# Editing a minibinder against invasion plasmid antigen

The target is invasion plasmid antigen from Enterobacteriaceae.

Target sequence: MLPVNNPPLSTGNVSFYRTTSIDNVHNNYLSEWVEWTKNSISGENRETAFTRLQLCLENSETSLDLSCLGLRSLPRLPDNLDEINVSNNQLSMLPELPRALKELNASSNYLHFLNYQCRWNI

Starting binder sequence: MRKRPFYRDPETGRYYFDGRSYDREEFLRFVEELNKNGVNARFDEEEKELYLSREDDGLKIHDSFELEEV

Predicted structure:
């Protein structure tokens, strides 16, 4: 007997069933991003990052700016991005980069970006 | 807690970058070697910034490191 069996926040009766394959993908992103945002550490502005990720996804934007938010990690990124700016954060690694990505600005972080020994962990 | 990626010891004049140390000439030569190996690298001593960029299969990557004086 779980209070969630009456589809709790999926109870907008048809909201879950109005989900197309695109809406299912969006819900997966949003779920991951909510969890990532909850794990914020002092000095990170993950709430602003979440808002930008959400708008980027909802508007099908191909450019995303997550710079200057004090971030120590990134969540999963939308697959359709052409450009992403994550400069001026505290990143020590990157998530898997979108396959279509054409430009990445990772300046002013703590990433290892040097010759053959220090590759991005994509 | 975090490892400093790029800093200079003012007592010795040595540069420390990505876990390695260099005197000034060695560091400038390292930057030259990056440029020879497909990394567009420029160290701006006045701005205390090392700029890096490269292109890999159509992906342009920009990076930079601010020199911290300890």
């Amino acid at each position: 007997m779980l209070p969630v069996n009456n589809p709790p926040l999926s109870t907008g009766n048809v909201s879950f069933y109005r989900t197309t394959s695109i809406d299912n993908v969006h819900n997966n992103y949003l779920s991951e991003w909510v969890e990532w945002t909850k794990n914020s550490i002092s000095g990170e502005n993950r709430e602003t990052a979440f808002t930008r990720l959400q708008l980027c996804l909802e508007n099908s934007e191909t450019s995303l700016d997550l710079s200057c938010l004090g971030l120590r990690s990134l969540p999963r990124l939308p697959d359709n991005l052409d450009e992403i700016n994550v400069s001026n954060n505290q990143l020590s690694m990157l998530p898997e980069l979108p396959r279509a990505l054409k430009e990445l600005n990772a300046s002013s972080n703590y990433l290892h970006f040097l010759n053959y020994q220090c590759r991005w962990n994509i | 807690m975090r490892k400093r990626p790029f800093y200079r010891d003012p007592e010795t004049g040595r540069y420390y970058f990505d876990g390695r140390s260099y005197d000034r000439e060695e560091f400038l030569r390292f930057v030259e070697e990056l440029n020879k190996n497909g990394v567009n690298a420029r160290f701006d001593e006045e701005e205390k910034e090392l700029y890096l960029s490269r292109e890999d299969d159509g992906l342009k990557i920009h990076d930079s490191f601010e020199l911290e004086e300890v």

All structures and binding outcomes here are computed predictions, not laboratory measurements.

## Round 1: L59E

For the L59E variant, predicted affinity falls sharply relative to the parent, the best design so far. In the parent, L59 on binder strand 6 rests against target L101, K102 and E103, whereas the variant cannot be placed reliably. Glutamate probably sacrifices nonpolar contact while bringing a negative charge near target E103. The edit is dropped.

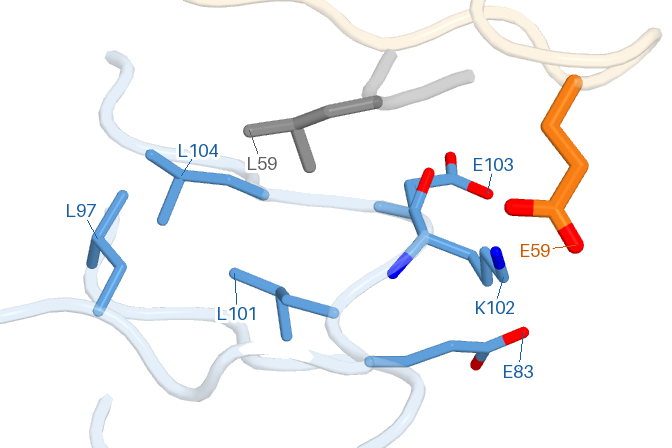
L59E laid onto the parent's pose, with the old side chain gray, the new one orange, and target residues including L101, K102 and E103 blue. The close-ups each come from a single predicted structure, whose polar contacts are dashed; some don't hold up in repeat predictions, and the text doesn't count them.

## Round 2: L34W

The L34W edit leaves predicted target engagement comparable to the parent's. Neither side chain at this position in binder helix 1 keeps a steady hold on the target. The pose shifts and binder D18 loses its hydrogen bond to target H112, at no evident cost. The parent stays.

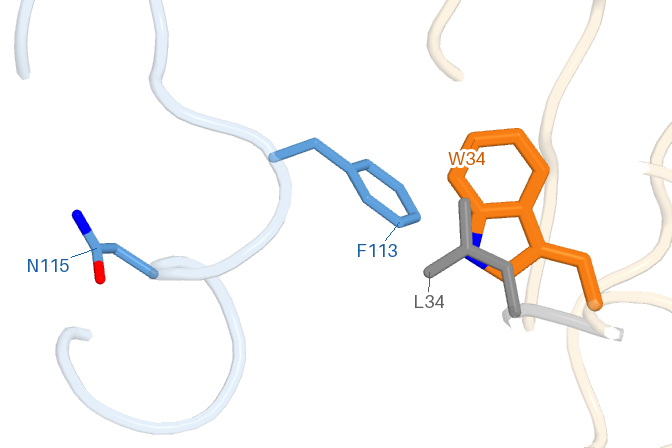
L34W with target F113 and N115.

## Round 3: R2N and G58A

Modelled binding for the R2N and G58A variant seems weaker than for the parent. Binder loop residue R2 lies against target R72, Q90 and Y110 and hydrogen bonds to the Q90 backbone, while G58, in another binder loop, only grazes target K102. The variant has no dependable pose, and either edit could be responsible. Both are dropped.

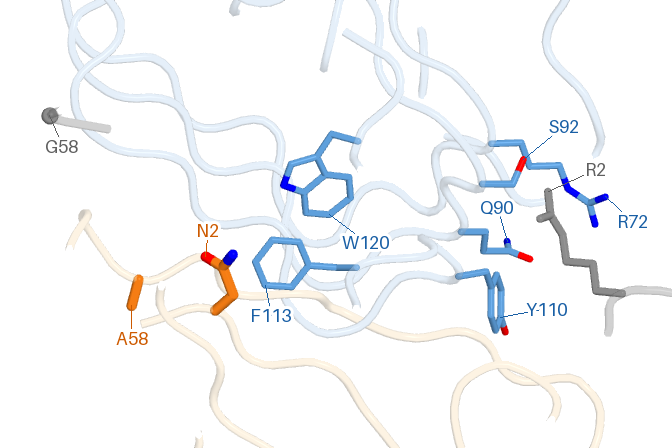
R2N and G58A laid onto the parent's pose, with target R72, Q90, Y110, F113 and W120.

## Round 4: R2L

For the R2L variant, predicted affinity falls, and the parent stays. The binder's placement becomes uncertain, even though leucine removes a positive charge that sat close to target R72. Arginine's reach and its hydrogen bond to target Q90 may outweigh that repulsion.

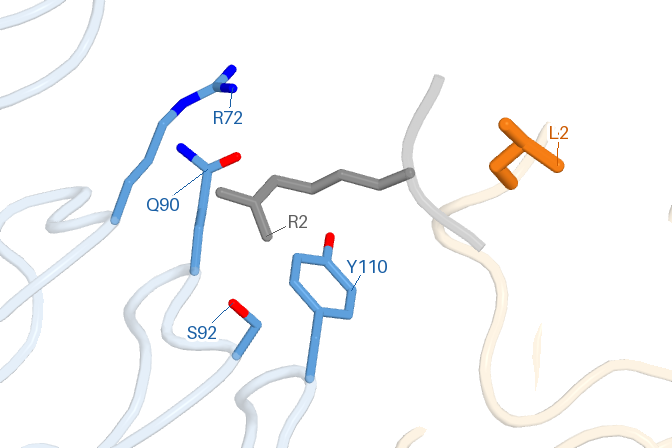
R2L laid onto the parent's pose, with target R72, Q90 and Y110.

## Round 5: F17W and S64Q

Together, F17W and S64Q reduce predicted target engagement. F17, on binder strand 2, has no lasting target contact, but S64, on strand 6, touches target S107 and hydrogen bonds to S108 through both backbone and side chain. The longer glutamine may fit poorly there, although the variant's uncertain pose cannot separate the edits. Neither is kept.

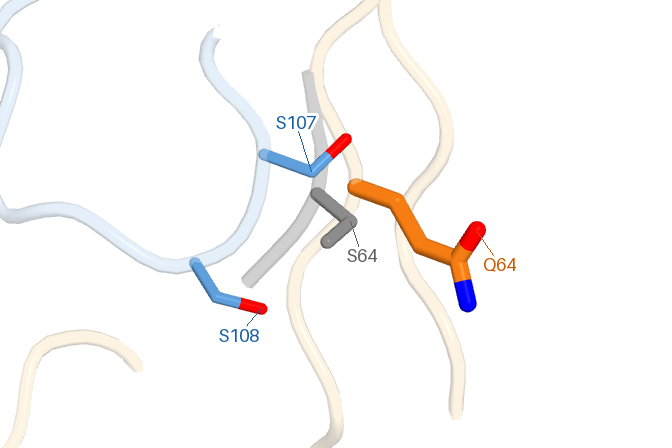
S64Q with target S107 and S108.

## Round 6: F17I and E49M

Computed binding strength for the F17I and E49M variant seems level with the parent's. Binder I17 gains contact with target F113, and binder D18 settles against target H112. Position 49, on binder strand 5, only brushes target S108 before and after. The added contacts bring no clear benefit, and the parent stays.

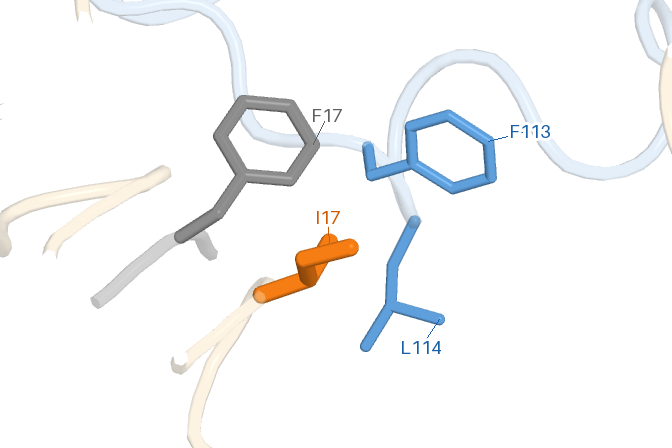
F17I with target F113 and L114.

## Round 7: P5R and F30I

For the P5R and F30I variant, predicted affinity stays level. Binder loop residue P5 rests on target Y110, a contact arginine does not keep, while position 30 in helix 1 makes no steady contact either way. The pose shifts: binder R2 leaves target Y110, L52 leaves target F113, and D18 loses its bond to target H112. New contact between binder F17 and target Y116 may partly compensate. Neither edit is kept.

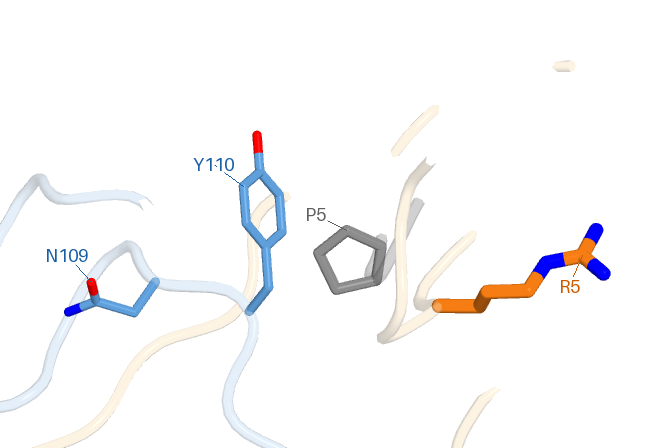
P5R with target N109 and Y110.

## Round 8: R2A and G58S

The combined effect of R2A and G58S is reduced predicted engagement, and both are dropped. No reliable pose emerges. Alanine is too short to reproduce arginine's contacts with target R72, Q90 and Y110, a plausible cause given round 4, although serine at binder position 58 may also contribute.

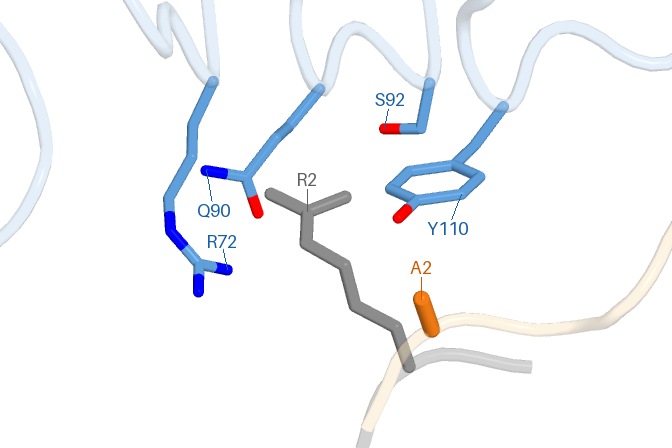
R2A with target R72, Q90 and Y110.

## Round 9: L34F and S64T

Modelled binding for the L34F and S64T variant seems far weaker than for the parent, which stays. The variant's placement is unresolved. Since binder position 34 tolerates tryptophan, suspicion falls on threonine, whose branched side chain could disturb the hydrogen bonding to target S108. The pair does not isolate that effect.

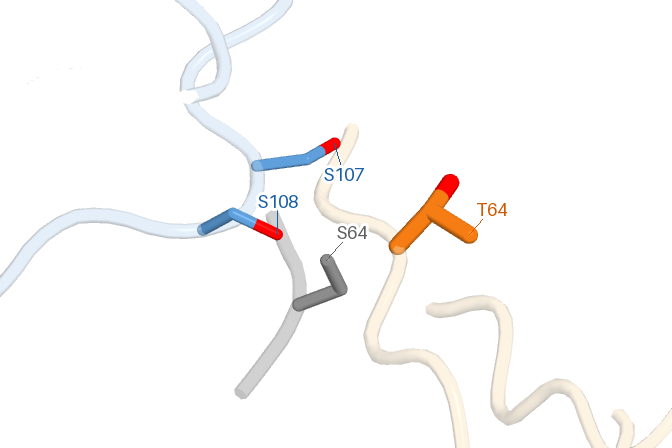
S64T with target S107 and S108.

## Round 10: L59Y and S64H

For the L59Y and S64H variant, predicted affinity falls steeply. Both edits put rings on binder strand 6, where leucine meets target L101 to E103 and serine meets target S107 and S108. The added bulk may prevent the backbones from pairing, but there is no trustworthy pose to confirm this. Both are dropped.

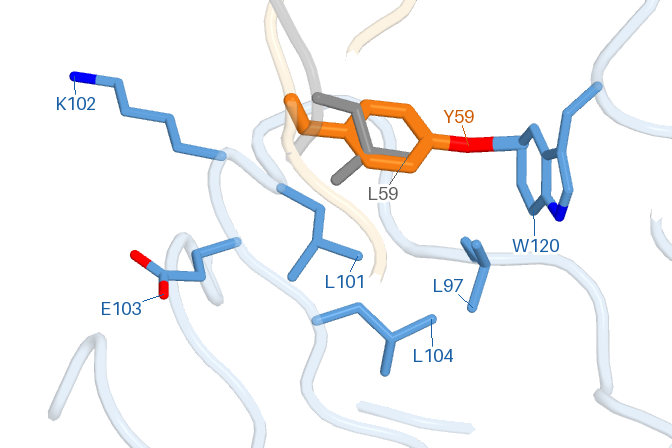
L59Y with target L97, L101, K102 and E103.

## Round 11: R54V

The R54V edit leaves computed engagement comparable to the parent's. On binder strand 5, arginine skims target W120, whereas valine sits against it, and binder D63 gains a hydrogen bond to target Y116. These additions yield no clear advantage, so the parent stays.

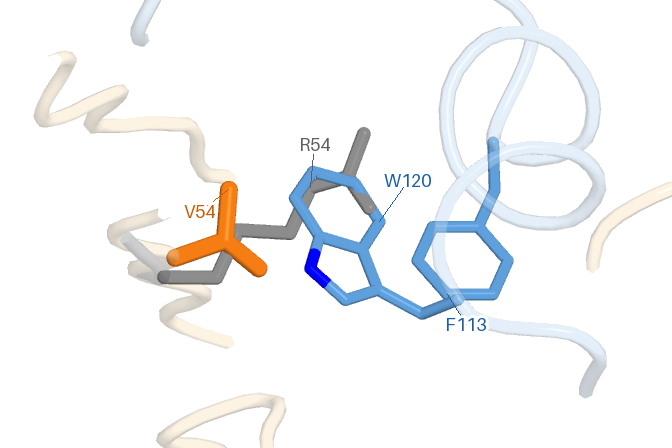
R54V with target F113 and W120.

## Round 12: D63Q

Predicted binding for the D63Q variant is far stronger than for the parent. Aspartate, on binder strand 6, only grazes target A106 to S108. Glutamine lies against target A106 and L114 and hydrogen bonds to the backbone of H112 and L114. It is longer, uncharged and able to donate as well as accept hydrogen bonds, which probably suits this stretch of backbone.

Elsewhere, binder D18 gains contact with target H112, and binder V39 with target F113. The variant becomes the parent.

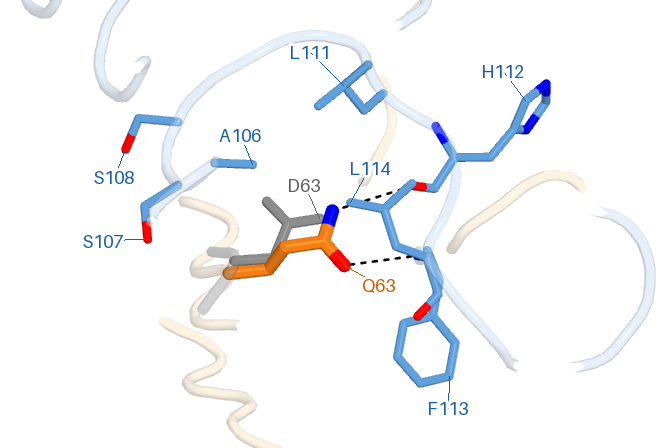
D63Q with target A106, H112 and L114.

## Round 13: D56V

For the D56V variant, predicted affinity rises. Aspartate on binder strand 5 makes only glancing contact with target Y116 and W120, while valine settles against Y116. Binder K60 also comes to rest on target E103. A small nonpolar side chain probably suits this aromatic neighbourhood better than a carboxylate, which is costly to remove from water. The edit is carried forward with D63Q.

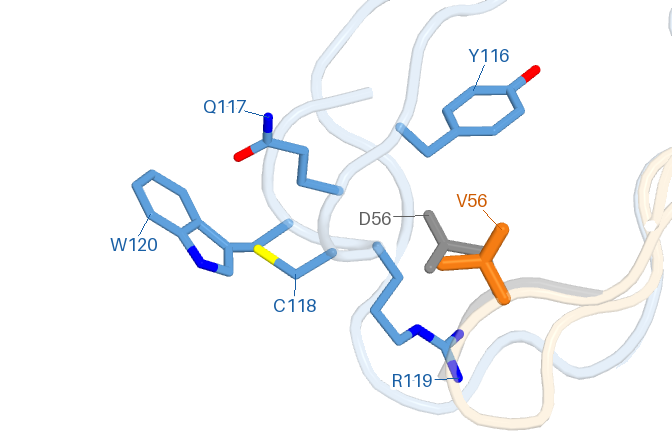
D56V with target Y116 and W120.

## Round 14: R54F and H62T

Together, R54F and H62T improve predicted target engagement. Binder R54 merely brushes target F113 to Y116, but phenylalanine presses against F113, L114 and N115. On binder strand 6, threonine gives up histidine's contact and hydrogen bond with target E103, yet still touches N105 and keeps the backbone bonds to L104 and A106. Binder I61 gains contact with target L104, while K60 leaves target E103.

Fuller nonpolar packing is a plausible explanation, though neither edit can be credited alone. Both enter the parent.

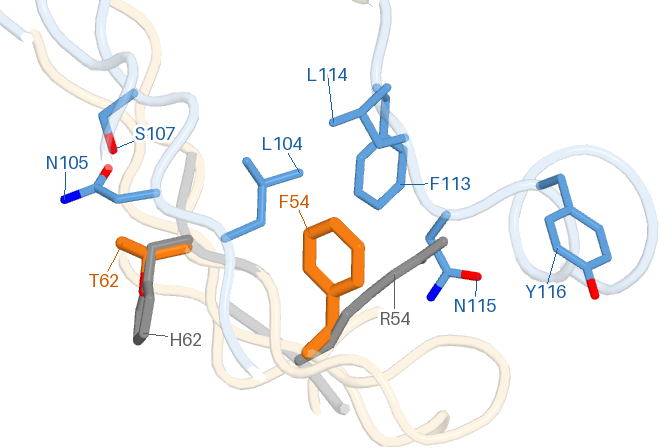
R54F and H62T with target L104, N105, F113, L114 and N115.

## Round 15: I61Y and S64Q

Modelled binding for the I61Y and S64Q variant seems far weaker than for the parent. On binder strand 6, I61 contacts target L104 and L114; tyrosine keeps L104 but trades L114 for A106 and W120. Binder Q64 retains its backbone bonds but lacks serine's side-chain bond to target S107.

Binder F54 also leaves target L114, T62 leaves target N105, and Q63 exchanges its bond to target H112 for one to L111. Binder E66 gains a bond to target S108, but the larger side chains appear to disturb a close fit. Both edits are dropped.

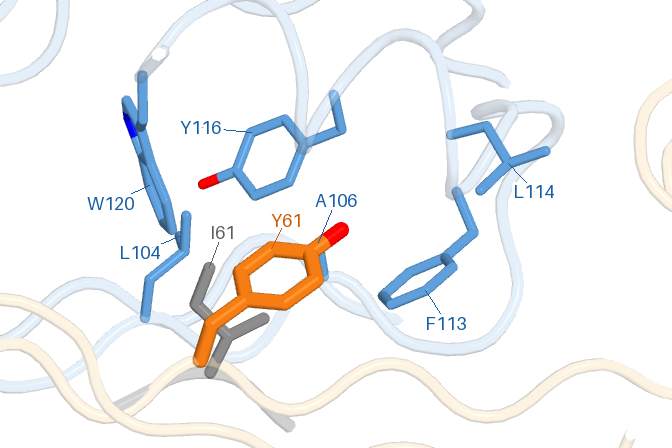
I61Y with target L104, A106, L114 and W120.

## Round 16: L59I

For the L59I variant, predicted affinity stays level. Isoleucine keeps leucine's contacts with target L101 and E103 and loses the one with K102. An aliphatic side chain of the same size appears sufficient here. The parent retains leucine.

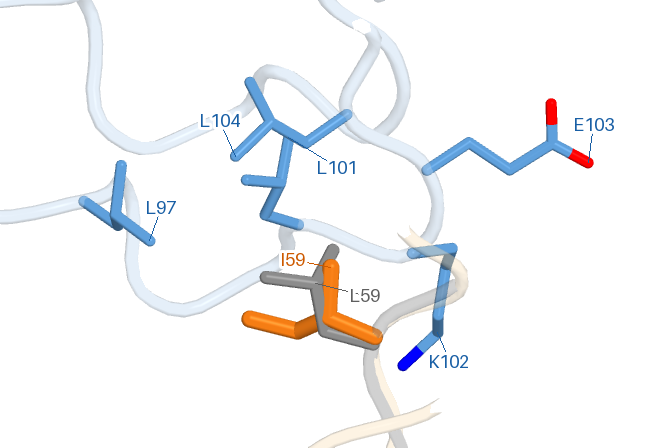
L59I with target L101, K102 and E103.

## Round 17: D57T and L59W

Combining D57T and L59W greatly reduces predicted engagement. Binder loop position 57 just shifts a marginal contact from target Q117 to C118. Tryptophan at binder position 59 keeps target L101 but abandons K102 and E103 for L97 and C118. Although binder K60 gains contact with target E103, and Q63 with target A106, the large ring may fit the site poorly. D57T could share the blame, and neither edit is kept.

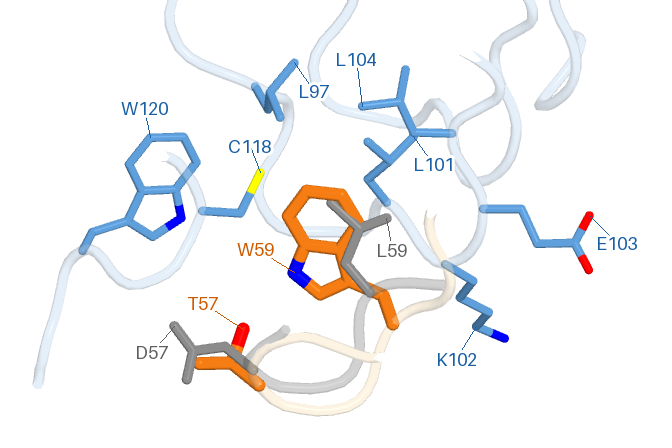
D57T and L59W with target L97, L101, E103 and C118.

## Round 18: E49D

Computed binding strength for the E49D variant seems level with the parent's. Shortening this side chain on binder strand 5 removes only a faint contact with target S108, suggesting that the position contributes little. The parent stays.

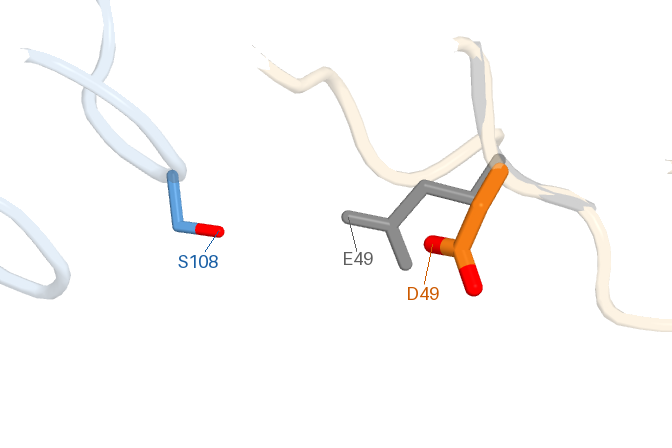
E49D with target S108.

## Round 19: K3G

For the K3G variant, predicted affinity stays level. This binder loop position hardly reaches target Y110 as either lysine or glycine, so there is probably little to lose. The edit is not kept.

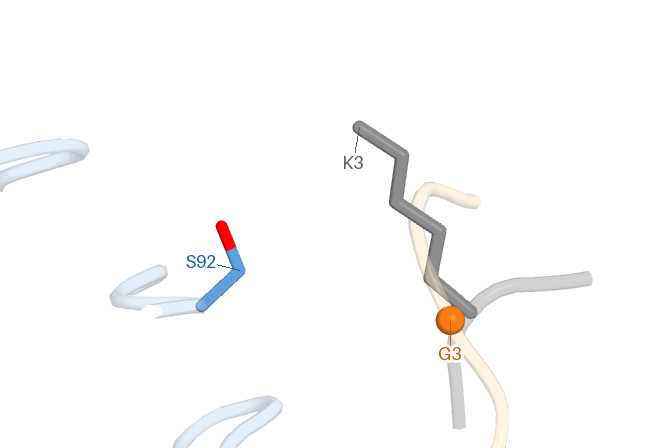
K3G with target S92.

## The resulting design

The best design overall comes from round 14 and carries R54F, D56V, H62T and D63Q. It is predicted to bind far better than the starting design, and its interface is modelled with confidence.

Final binder sequence: MRKRPFYRDPETGRYYFDGRSYDREEFLRFVEELNKNGVNARFDEEEKELYLSFEVDGLKITQSFELEEV

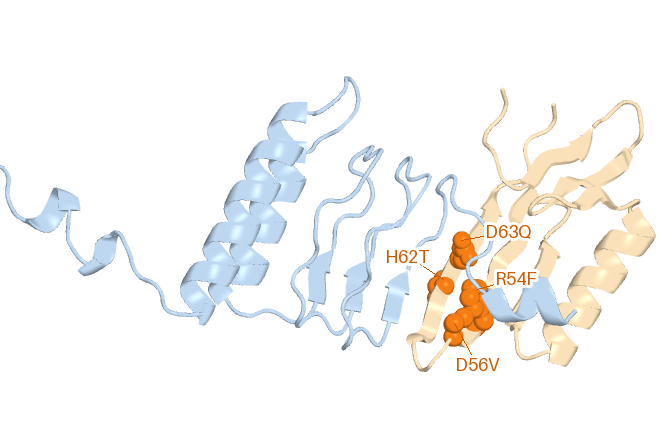
The whole final complex, with the target pale blue, the binder pale orange, and side chains that differ from the start as orange spheres.

## What this target wants from a binder

The predictions favor a binder strand that pairs with the target's backbone: binder K60, T62 and S64 hydrogen bond along target K102, L104, A106 and S108. On that strand they favor leucine or isoleucine at 59, isoleucine at 61 and a small polar serine at 64. The clearest gain comes from glutamine at 63, whose amide reaches the backbone of target H112 and L114.

Beside the strand, the predictions favor nonpolar cover for target F113 to Y116. Binder F17, L34, L52, F54 and F65 gather around target F113, with phenylalanine at 54 favored in combination with threonine at 62. Valine outperforms aspartate at binder position 56 and rests against target N115 in the final model. Arginine is preferred at binder position 2 in the starting design, although it is not among the final contacts.

The edit most clearly worth avoiding is glutamate at binder position 59. The predictions also disfavor aromatic rings at 59 or 61 and side chains larger than serine at 64, though that evidence comes only from paired edits.